A phenylalanine on one loop of a Carnobacteriaceae 5-formyltetrahydrofolate cyclo-ligase, an enzyme of folate metabolism, offered an aromatic ring for a binder to gather around. This run began with a 126-residue nanobody modelled against that ring and the surface around it.

Target sequence: MTKKEVRRHVLSKLCAISKERRYCVEQFFSEQLQCLPQWKEAQTVGITLSMFPEWETRGIIQLAIEQGKRIALPKVLTKEKMIFVYYALEDSVKKSVFGVEEPLGDDEVEHIDLLIVPGVAFNDKGYRLGFGGGYYDRYLASFKGNTVSFVSKEQCVDFPIEKHDIPVQQLIIENVGEYRV

Starting nanobody: QVQLQESGGGLVQAGGSLRLSCAASGNNVILFLMGWYRQAPGKERELVASIRFDGSANYADSVKGRFTISRDNAKNTVYLQMNSLKPEDTAVYYCAASEYYSRLILPYYESGFDYWGQGTQVTVSS

Folding the sequences together gives this model.
């Protein structure tokens, strides 16, 4: 299957997940994340404001802030450049006619301890298939902190990898079977 | 391949209403983002409303409170209910859709929609 076909297939499966299962999976991800040393030790966490069918991140953002961590959200500067900016719950976000929420602040983060990396599909070696913009691939090329991704069983799929692709260091896998530790 | 077909355009008096429809046909592809653009004579094309697969709708400031976008995922159809129409709303209205879901591309995504309709004329007389 091509990358485009894999994205279509996985995104279709994610849309078909019931609200009840989605809630349970998201609770599992939050619980597992909180057990990681990378989370417990992180002072600054990079994360996205999720859009369906991505796994919901707003609960994790609130939890991080309540635990005294700082949140960094992605902000796109050009077609090829993404930075992360600090975010607090009282901070404003801009909502475009596309419905994308983007932080209005410009306080660029210098260091992220833990980056929660979004993806469509993941293989058993930690490589991810993104949404097609290449922003995280470019950002990860020089990123020095810890990386983690949330992966459901629907997202465990083989796909072509590129020579310069960078695997995520830690996967939190919601799976009933074959990827047990 | 997805094809988009608009309908519901026409001539209406100021203060009137029109409802545009856009039916998508093709290989059962999920269209995560659908929207309506318009282009008035001598002006650049602008996105006036968009709606995501989960039903979240967003509007340009020029149409907020007057236009409502909705979608029927079972029919792969998007609607634009246009109320309190003004002569300034006169334009060709284009349906657009994307099967890719990338929150980071969209702010700079001039050609971000994968599919486009042929357009339907809306004319609002004074």
């Amino acid at each position: 299957m091509t990358k485009k076909e894999v994205r279509r297939h996985v995104l279709s499966k994610l849309c078909a997940i019931s609200k009840e299962r989605r809630y349970c999976v998201e609770q599992f991800f939050s619980e597992q994340l909180q057990c990681l040393p990378q989370w417990k030790e992180a002072q600054t966490v990079g994360i996205t404001l999720s859009m369906f069918p991505e796994w919901e991140t707003r609960g994790i953002i609130q939890l991080a802030i309540e635990q005294g961590k700082r949140i960094a959200l992605p902000k796109v500067l050009t077609k090829e450049k993404m930075i992360f900016v600090y975010y607090a719950l009282e901070d404003s976000v801009k909502k475009s006619v596309f419905g994308v929420e983007e932080p209005l602040g410009d306080d660029e983060v210098e260091h992220i301890d833990l980056l929660i990396v979004p993806g469509v599909a993941f293989n058993d070696k930690g490589y991810r298939l993104g949404f097609g913009g290449g922003y995280y691939d470019r950002y990860l090329a020089s990123f020095k902190g810890n990386t983690v991704s949330f992966v459901s069983k629907e997202q465990c799929v083989d796909f072509p990898i590129e020579k310069h692709d960078i695997p995520v260091q830690q996967l939190i896998i919601e799976n009933v079977g074959e990827y047990r530790v | 391949q997805v094809q988009l077909q608009e309908s519901g355009g026409g001539l209406v008096q100021a203060g009137g209403s029109l409802r545009l429809s856009c039916a998508a046909s093709g290989n059962n592809v999920i269209l995560f983002l659908m929207g309506w653009y318009r282009q008035a004579p001598g002006k650049e094309r602008e996105l006036v409303a968009s709606i995501r697969f989960d039903g979240s709708a967003n509007y340009a400031d020029s149409v907020k409170g007057r236009f409502t976008i909705s979608r029927d995922n079972a029919k792969n159809t998007v609607y634009l209910q246009m109320n309190s129409l003004k002569p300034e709303d006169t334009a060709v209205y284009y349906c657009a859709a994307s099967e890719y879901y990338s929150r980071l591309i969209l702010p700079y995504y001039e050609s971000g929609f994968d599919y486009w309709g042929q357009g339907t004329q809306v004319t609002v007389s004074s």

All structures here were predicted, and the effect of each mutation was inferred from the modelled interface, without any measurement. Numbering runs sequentially along each chain and follows no antibody scheme.

That phenylalanine, the target's F98, initially met the nanobody's L47, L106 and F113. Elsewhere, CDR1 lay against the target helix bearing L11 and C15, and L104 in CDR3 sat among the target's P74, V76, M82, Y135 and Y136. Each round was compared with the best design so far, called the reference.

## Round 1: CDR2 and CDR3

N58E and Y59F in CDR2, together with F113Q in CDR3, ranked lower than the start. Originally N58 had rested on the target's V97 and G99, Y59 had grazed V97, and F113 had met F98. The mutant could not be placed with confidence, so its contacts offered no explanation, and the starting design remained the reference.

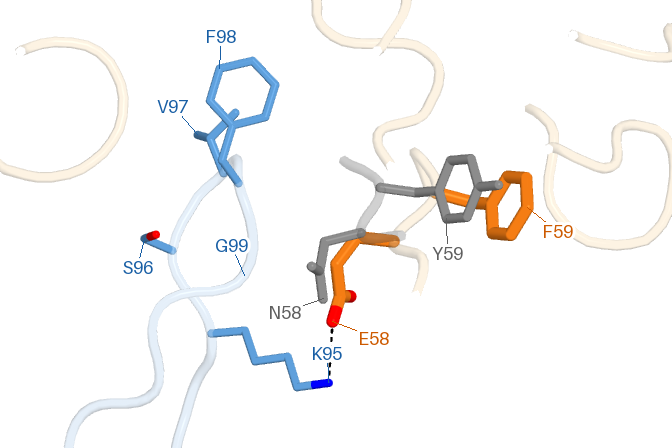
N58E and Y59F near target residues K95 to G99, with old side chains gray, new ones orange and the target's residues blue. Throughout, dashed lines are the polar contacts of just the one model drawn; some don't hold up in repeat predictions, and the text doesn't count them.

## Round 2: Position 109

Y109G in CDR3 left predicted affinity about the same. The tyrosine had no steady partner, and glycine only brushed the target's F98. The binder's L104 lost the target's P74, and L106 lost F98 and V100, apparently at little cost. The mutation was not kept.

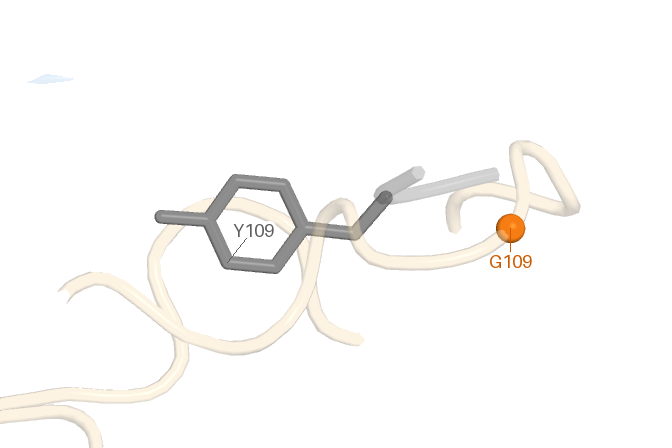
Y109G, with the old binder laid onto the new pose and no target residue near enough to draw.

## Round 3: Position 101

With Y101P in CDR3, the modelled interaction got stronger. Tyrosine had lain against the target's M51, F52 and P53, hydrogen bonding to the F52 backbone. Proline kept P53 and met L11 and F131 instead, while the binder's S56 and Y115 gained hydrogen bonds to the target's K95 and R8. A compact ring that restrains the backbone may suit this nonpolar spot. This became the reference.

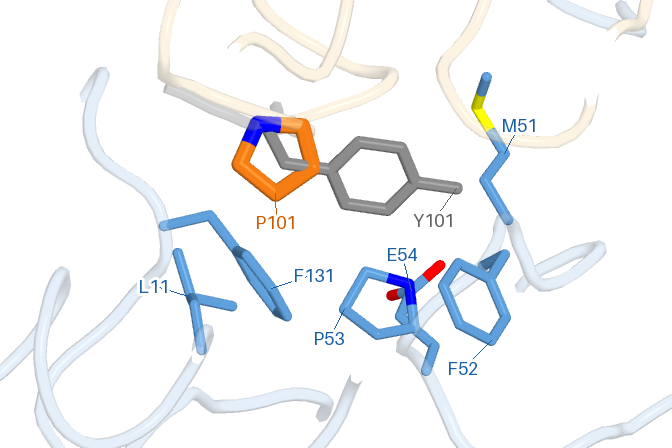
Y101P among the target's L11, M51, F52, P53 and F131.

## Round 4: Position 113

F113H in CDR3 was predicted to be damaging and was dropped. Histidine still lay against the target's F98, and the binder's L33 joined it, though N58 lost the target's G99. A smaller, more polar ring is probably a poorer partner for F98.

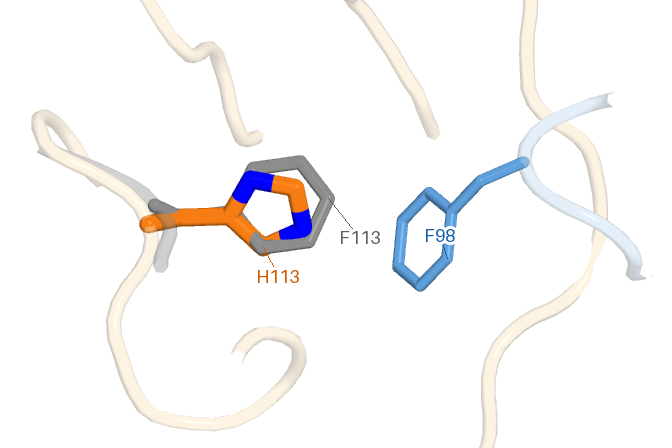
F113H beside the target's F98.

## Round 5: Position 28

Predicted affinity decreased with N28I in CDR1. Asparagine had made no steady contact, and isoleucine only skimmed the target's R8. That arginine gained a hydrogen bond to the binder's N27 backbone but lost the one to Y115. The contacts gave no clear reason for the decline, and the reference stood.

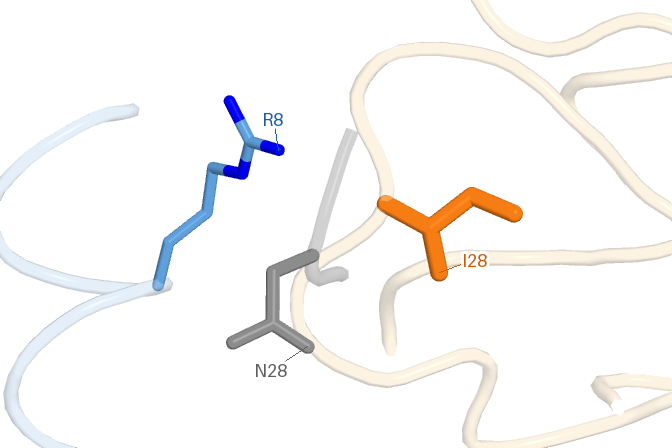
N28I near the target's R8.

## Round 6: Position 104

L104Y in CDR3 was predicted to be tolerated, with no real change in rank. Leucine had nestled among the target's V76, M82, Y135 and Y136. Tyrosine exchanged Y136 for P74 and added a hydrogen bond from its backbone to Y135. The pocket seemed to accept either bulky side chain, and leucine stayed.

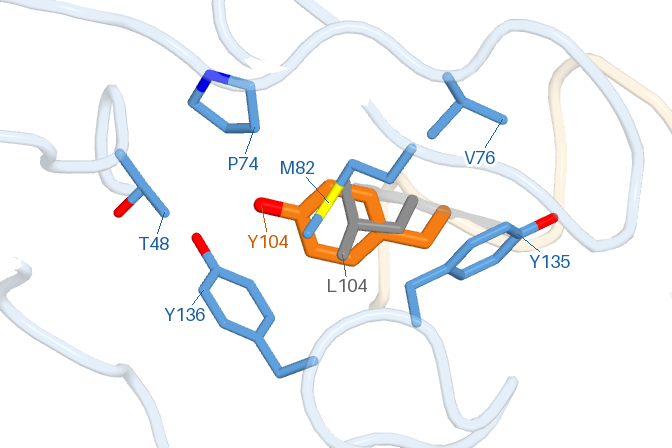
L104Y among the target's P74, V76, M82, Y135 and Y136.

## Round 7: Across the three loops

The modelled interface deteriorated under F32L in CDR1, F53H in CDR2, and L104Y and Y108L in CDR3. L32 kept the target's L11 and P53 but lost C15, which H53 picked up alongside F52. Y104 again occupied its pocket. L108 touched the target's V76 and T78 but lacked tyrosine's hydrogen bonds to the V76 and L77 backbone. Since L104Y alone had been neutral, the other mutations or their combination were the likelier cause. None was kept.

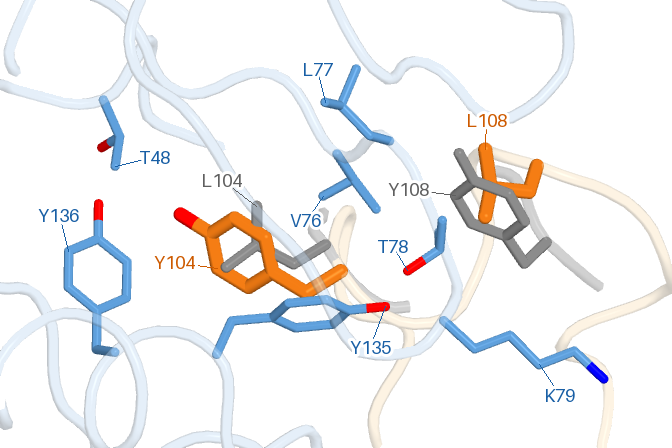
L104Y and Y108L near the target's V76, L77, T78, Y135 and Y136.

## Round 8: Positions 29, 103 and 112

V29G in CDR1, with R103S and G112I in CDR3, was predicted to be advantageous. Position 29 barely reached the target's R8 either way. S103 kept the target's M51 but gave up arginine's packing on L49 and hydrogen bonds to the L49 and E101 backbone. I112 brought a nonpolar side chain against F98, where glycine had made no steady contact. That packing may have helped, though it was not tested alone. All three entered the reference.

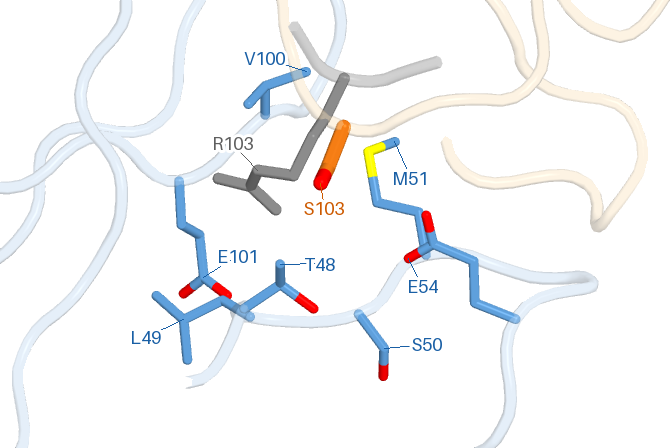
R103S near the target's L49, M51, V100 and E101.

## Round 9: Position 113

F113L ranked lower and was set aside. Unlike phenylalanine, leucine made no steady contact with the target's F98, although the binder's S50 now touched that ring. Together with the histidine result, this suggested that position 113 benefits from being both aromatic and nonpolar.

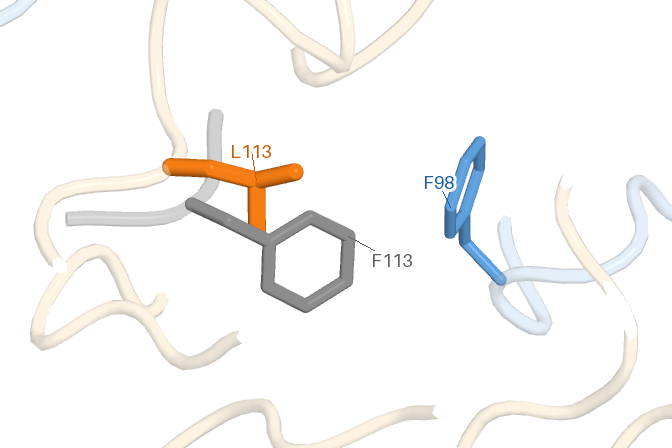
F113L beside the target's F98.

## Round 10: Positions 106 and 114

Predicted affinity increased with L106P and D114E in CDR3. L106 had by now settled against the target's K79 and Y135, whereas proline lay on V76, T78 and K79. E114 just reached the target's K4, where aspartate had lacked a steady partner. Proline may have steadied the loop, and the longer acid may have favored the lysine, but their effects could not be separated. Both were carried forward.

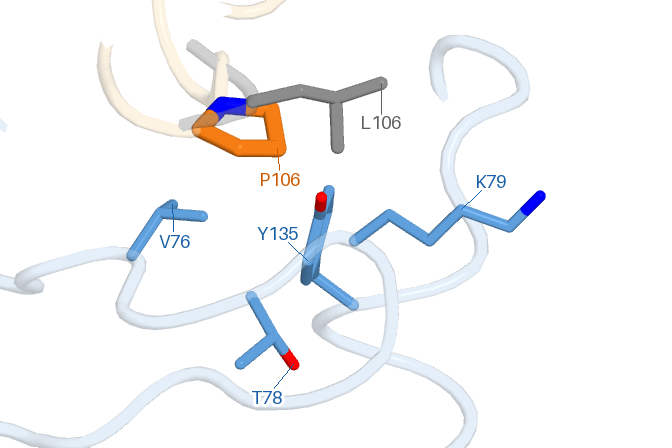
L106P near the target's V76, T78, K79 and Y135.

## Round 11: Position 109

On this reference, Y109G made no appreciable difference to the modelled interaction. Tyrosine's contact with the target's K79 gave way to a faint one between glycine and F98. The binder's P107 gained the target's L77, and E114 formed a salt bridge with K4, perhaps offsetting the loss. The reference was unchanged.

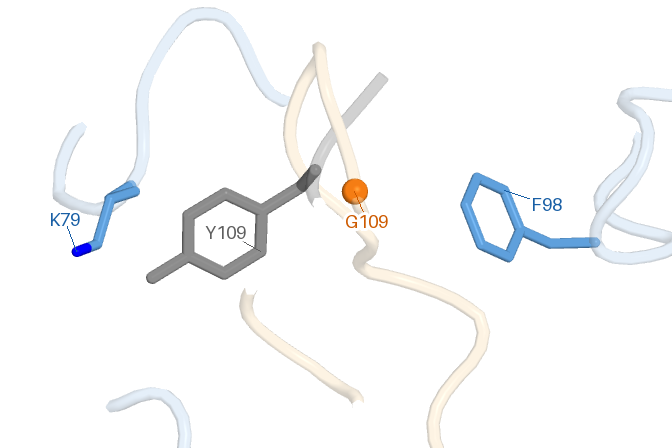
Y109G with the target's K79 and F98.

## Round 12: Along CDR3

The modelled interaction got weaker with Y100V, S103P, I105V and I112A. Position 100 touched the target's F131 only lightly, as before, and P103 kept the target's V100 but lost M51. A112 still met F98, while V105 lost isoleucine's firm packing on the target's F98 and V100. The binder's L104 also slipped from P74 and M82. Looser nonpolar packing was a plausible cause, and the set was discarded.

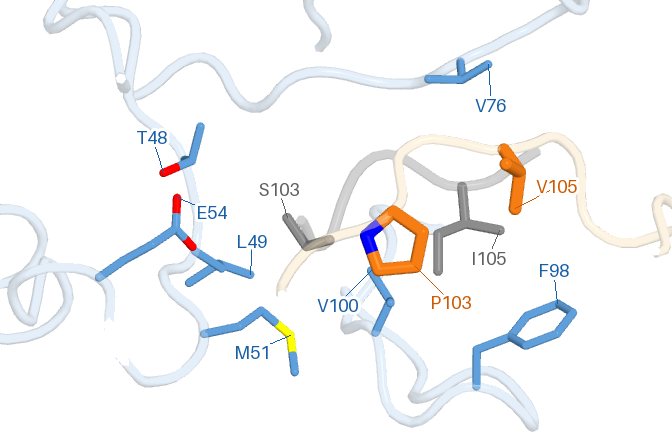
I105V and S103P near the target's M51, V76, F98 and V100.

## Round 13: Positions 28, 53, 100 and 109

The modelled interface improved with N28I in CDR1, F53Y in CDR2, and Y100N and Y109G in CDR3. I28 and Y53 only grazed the target's R8 and F52, respectively, where their predecessors had packed, and Y53 lost C15. G109 again traded K79 for a light touch on F98.

N100 hydrogen bonded to the target's F131 backbone, which tyrosine had merely skirted, and the binder's N27 and R52 gained hydrogen bonds to R8 and the F98 backbone. These bonds may explain the gain, but no mutation could be credited alone, and N28I by itself had earlier ranked lower. All four joined the reference.

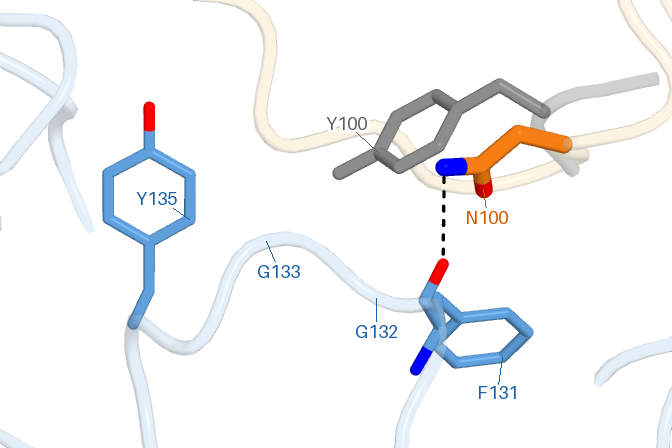
Y100N beside the target's F131, G132, G133 and Y135.

## Round 14: Positions 50, 58 and 99

S50G and N58L in CDR2, with E99H in CDR3, ranked far lower. G50 lost serine's hydrogen bond to the target's V97 backbone. H99 still touched the target's R8 but lacked glutamate's salt bridge, and the binder's R52 lost its bond to the F98 backbone. L58 spread over the target's S96, V97 and F98 in place of V97 and G99. The added packing apparently could not replace the polar anchors, and the reference held.

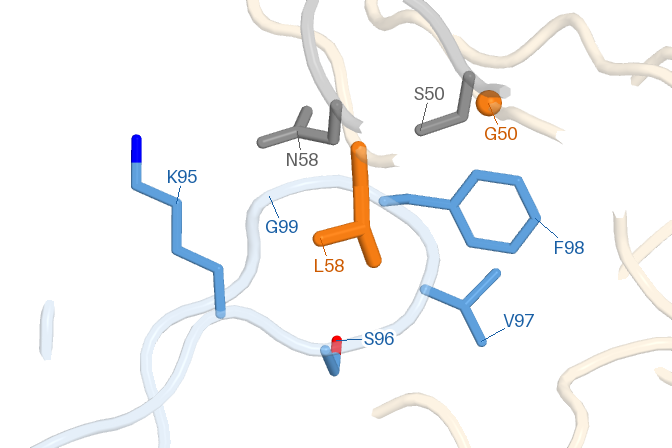
N58L and S50G along target residues K95 to G99.

## Round 15: Positions 32 and 104

F32G in CDR1 and L104N in CDR3 were together predicted to be damaging. Glycine lost phenylalanine's hold on the target's L11, C15 and P53. Asparagine retained V76 and Y135 but lost P74, M82 and Y136. Both removed nonpolar bulk, so either could have been responsible, and neither was kept.

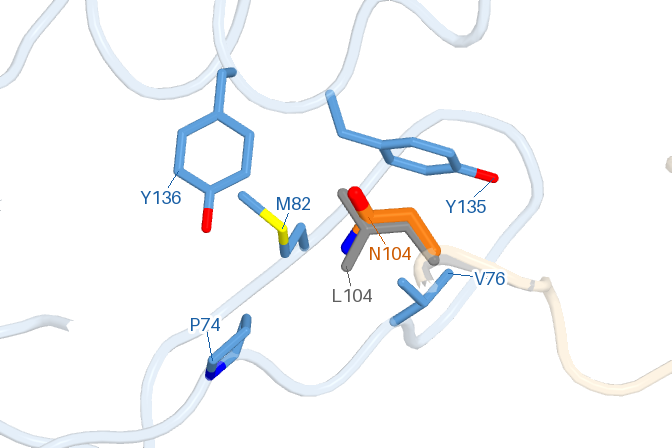
L104N among the target's P74, V76, M82, Y135 and Y136.

## What the target wants

The best design came from round 13. It ranked far above the start, with a confidently predicted interface, and carried N28I, V29G, F53Y, Y100N, Y101P, R103S, L106P, Y109G, G112I and D114E.

Final nanobody: QVQLQESGGGLVQAGGSLRLSCAASGNIGILFLMGWYRQAPGKERELVASIRYDGSANYADSVKGRFTISRDNAKNTVYLQMNSLKPEDTAVYYCAASENPSSLIPPYGESIFEYWGQGTQVTVSS

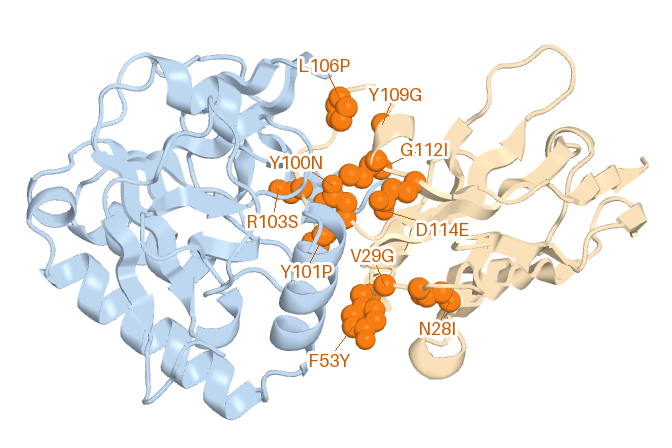
The final complex, with the target pale blue, the binder pale orange and side chains that differ from the start as orange spheres.

The predictions favor nonpolar company for the target's F98, supplied here by the binder's L47, I105, I112 and especially F113. They also favor proline at binder position 101, against the target's L11, P53 and F131, and leucine or tyrosine at 104, in the pocket by V76, M82 and Y135.

Evidence from combined mutations is less certain. It supports keeping the binder's F32 on the L11 and C15 helix, P106 beside the target's K79, and several polar anchors: an acid at 99 for the target's R8, serine at 50 for the V97 backbone, and asparagine at 100 for the F131 backbone.

The predictions argue against histidine or leucine at 113, against shrinking the side chains at 32 and 104 together, and against trading the polar anchors for extra packing.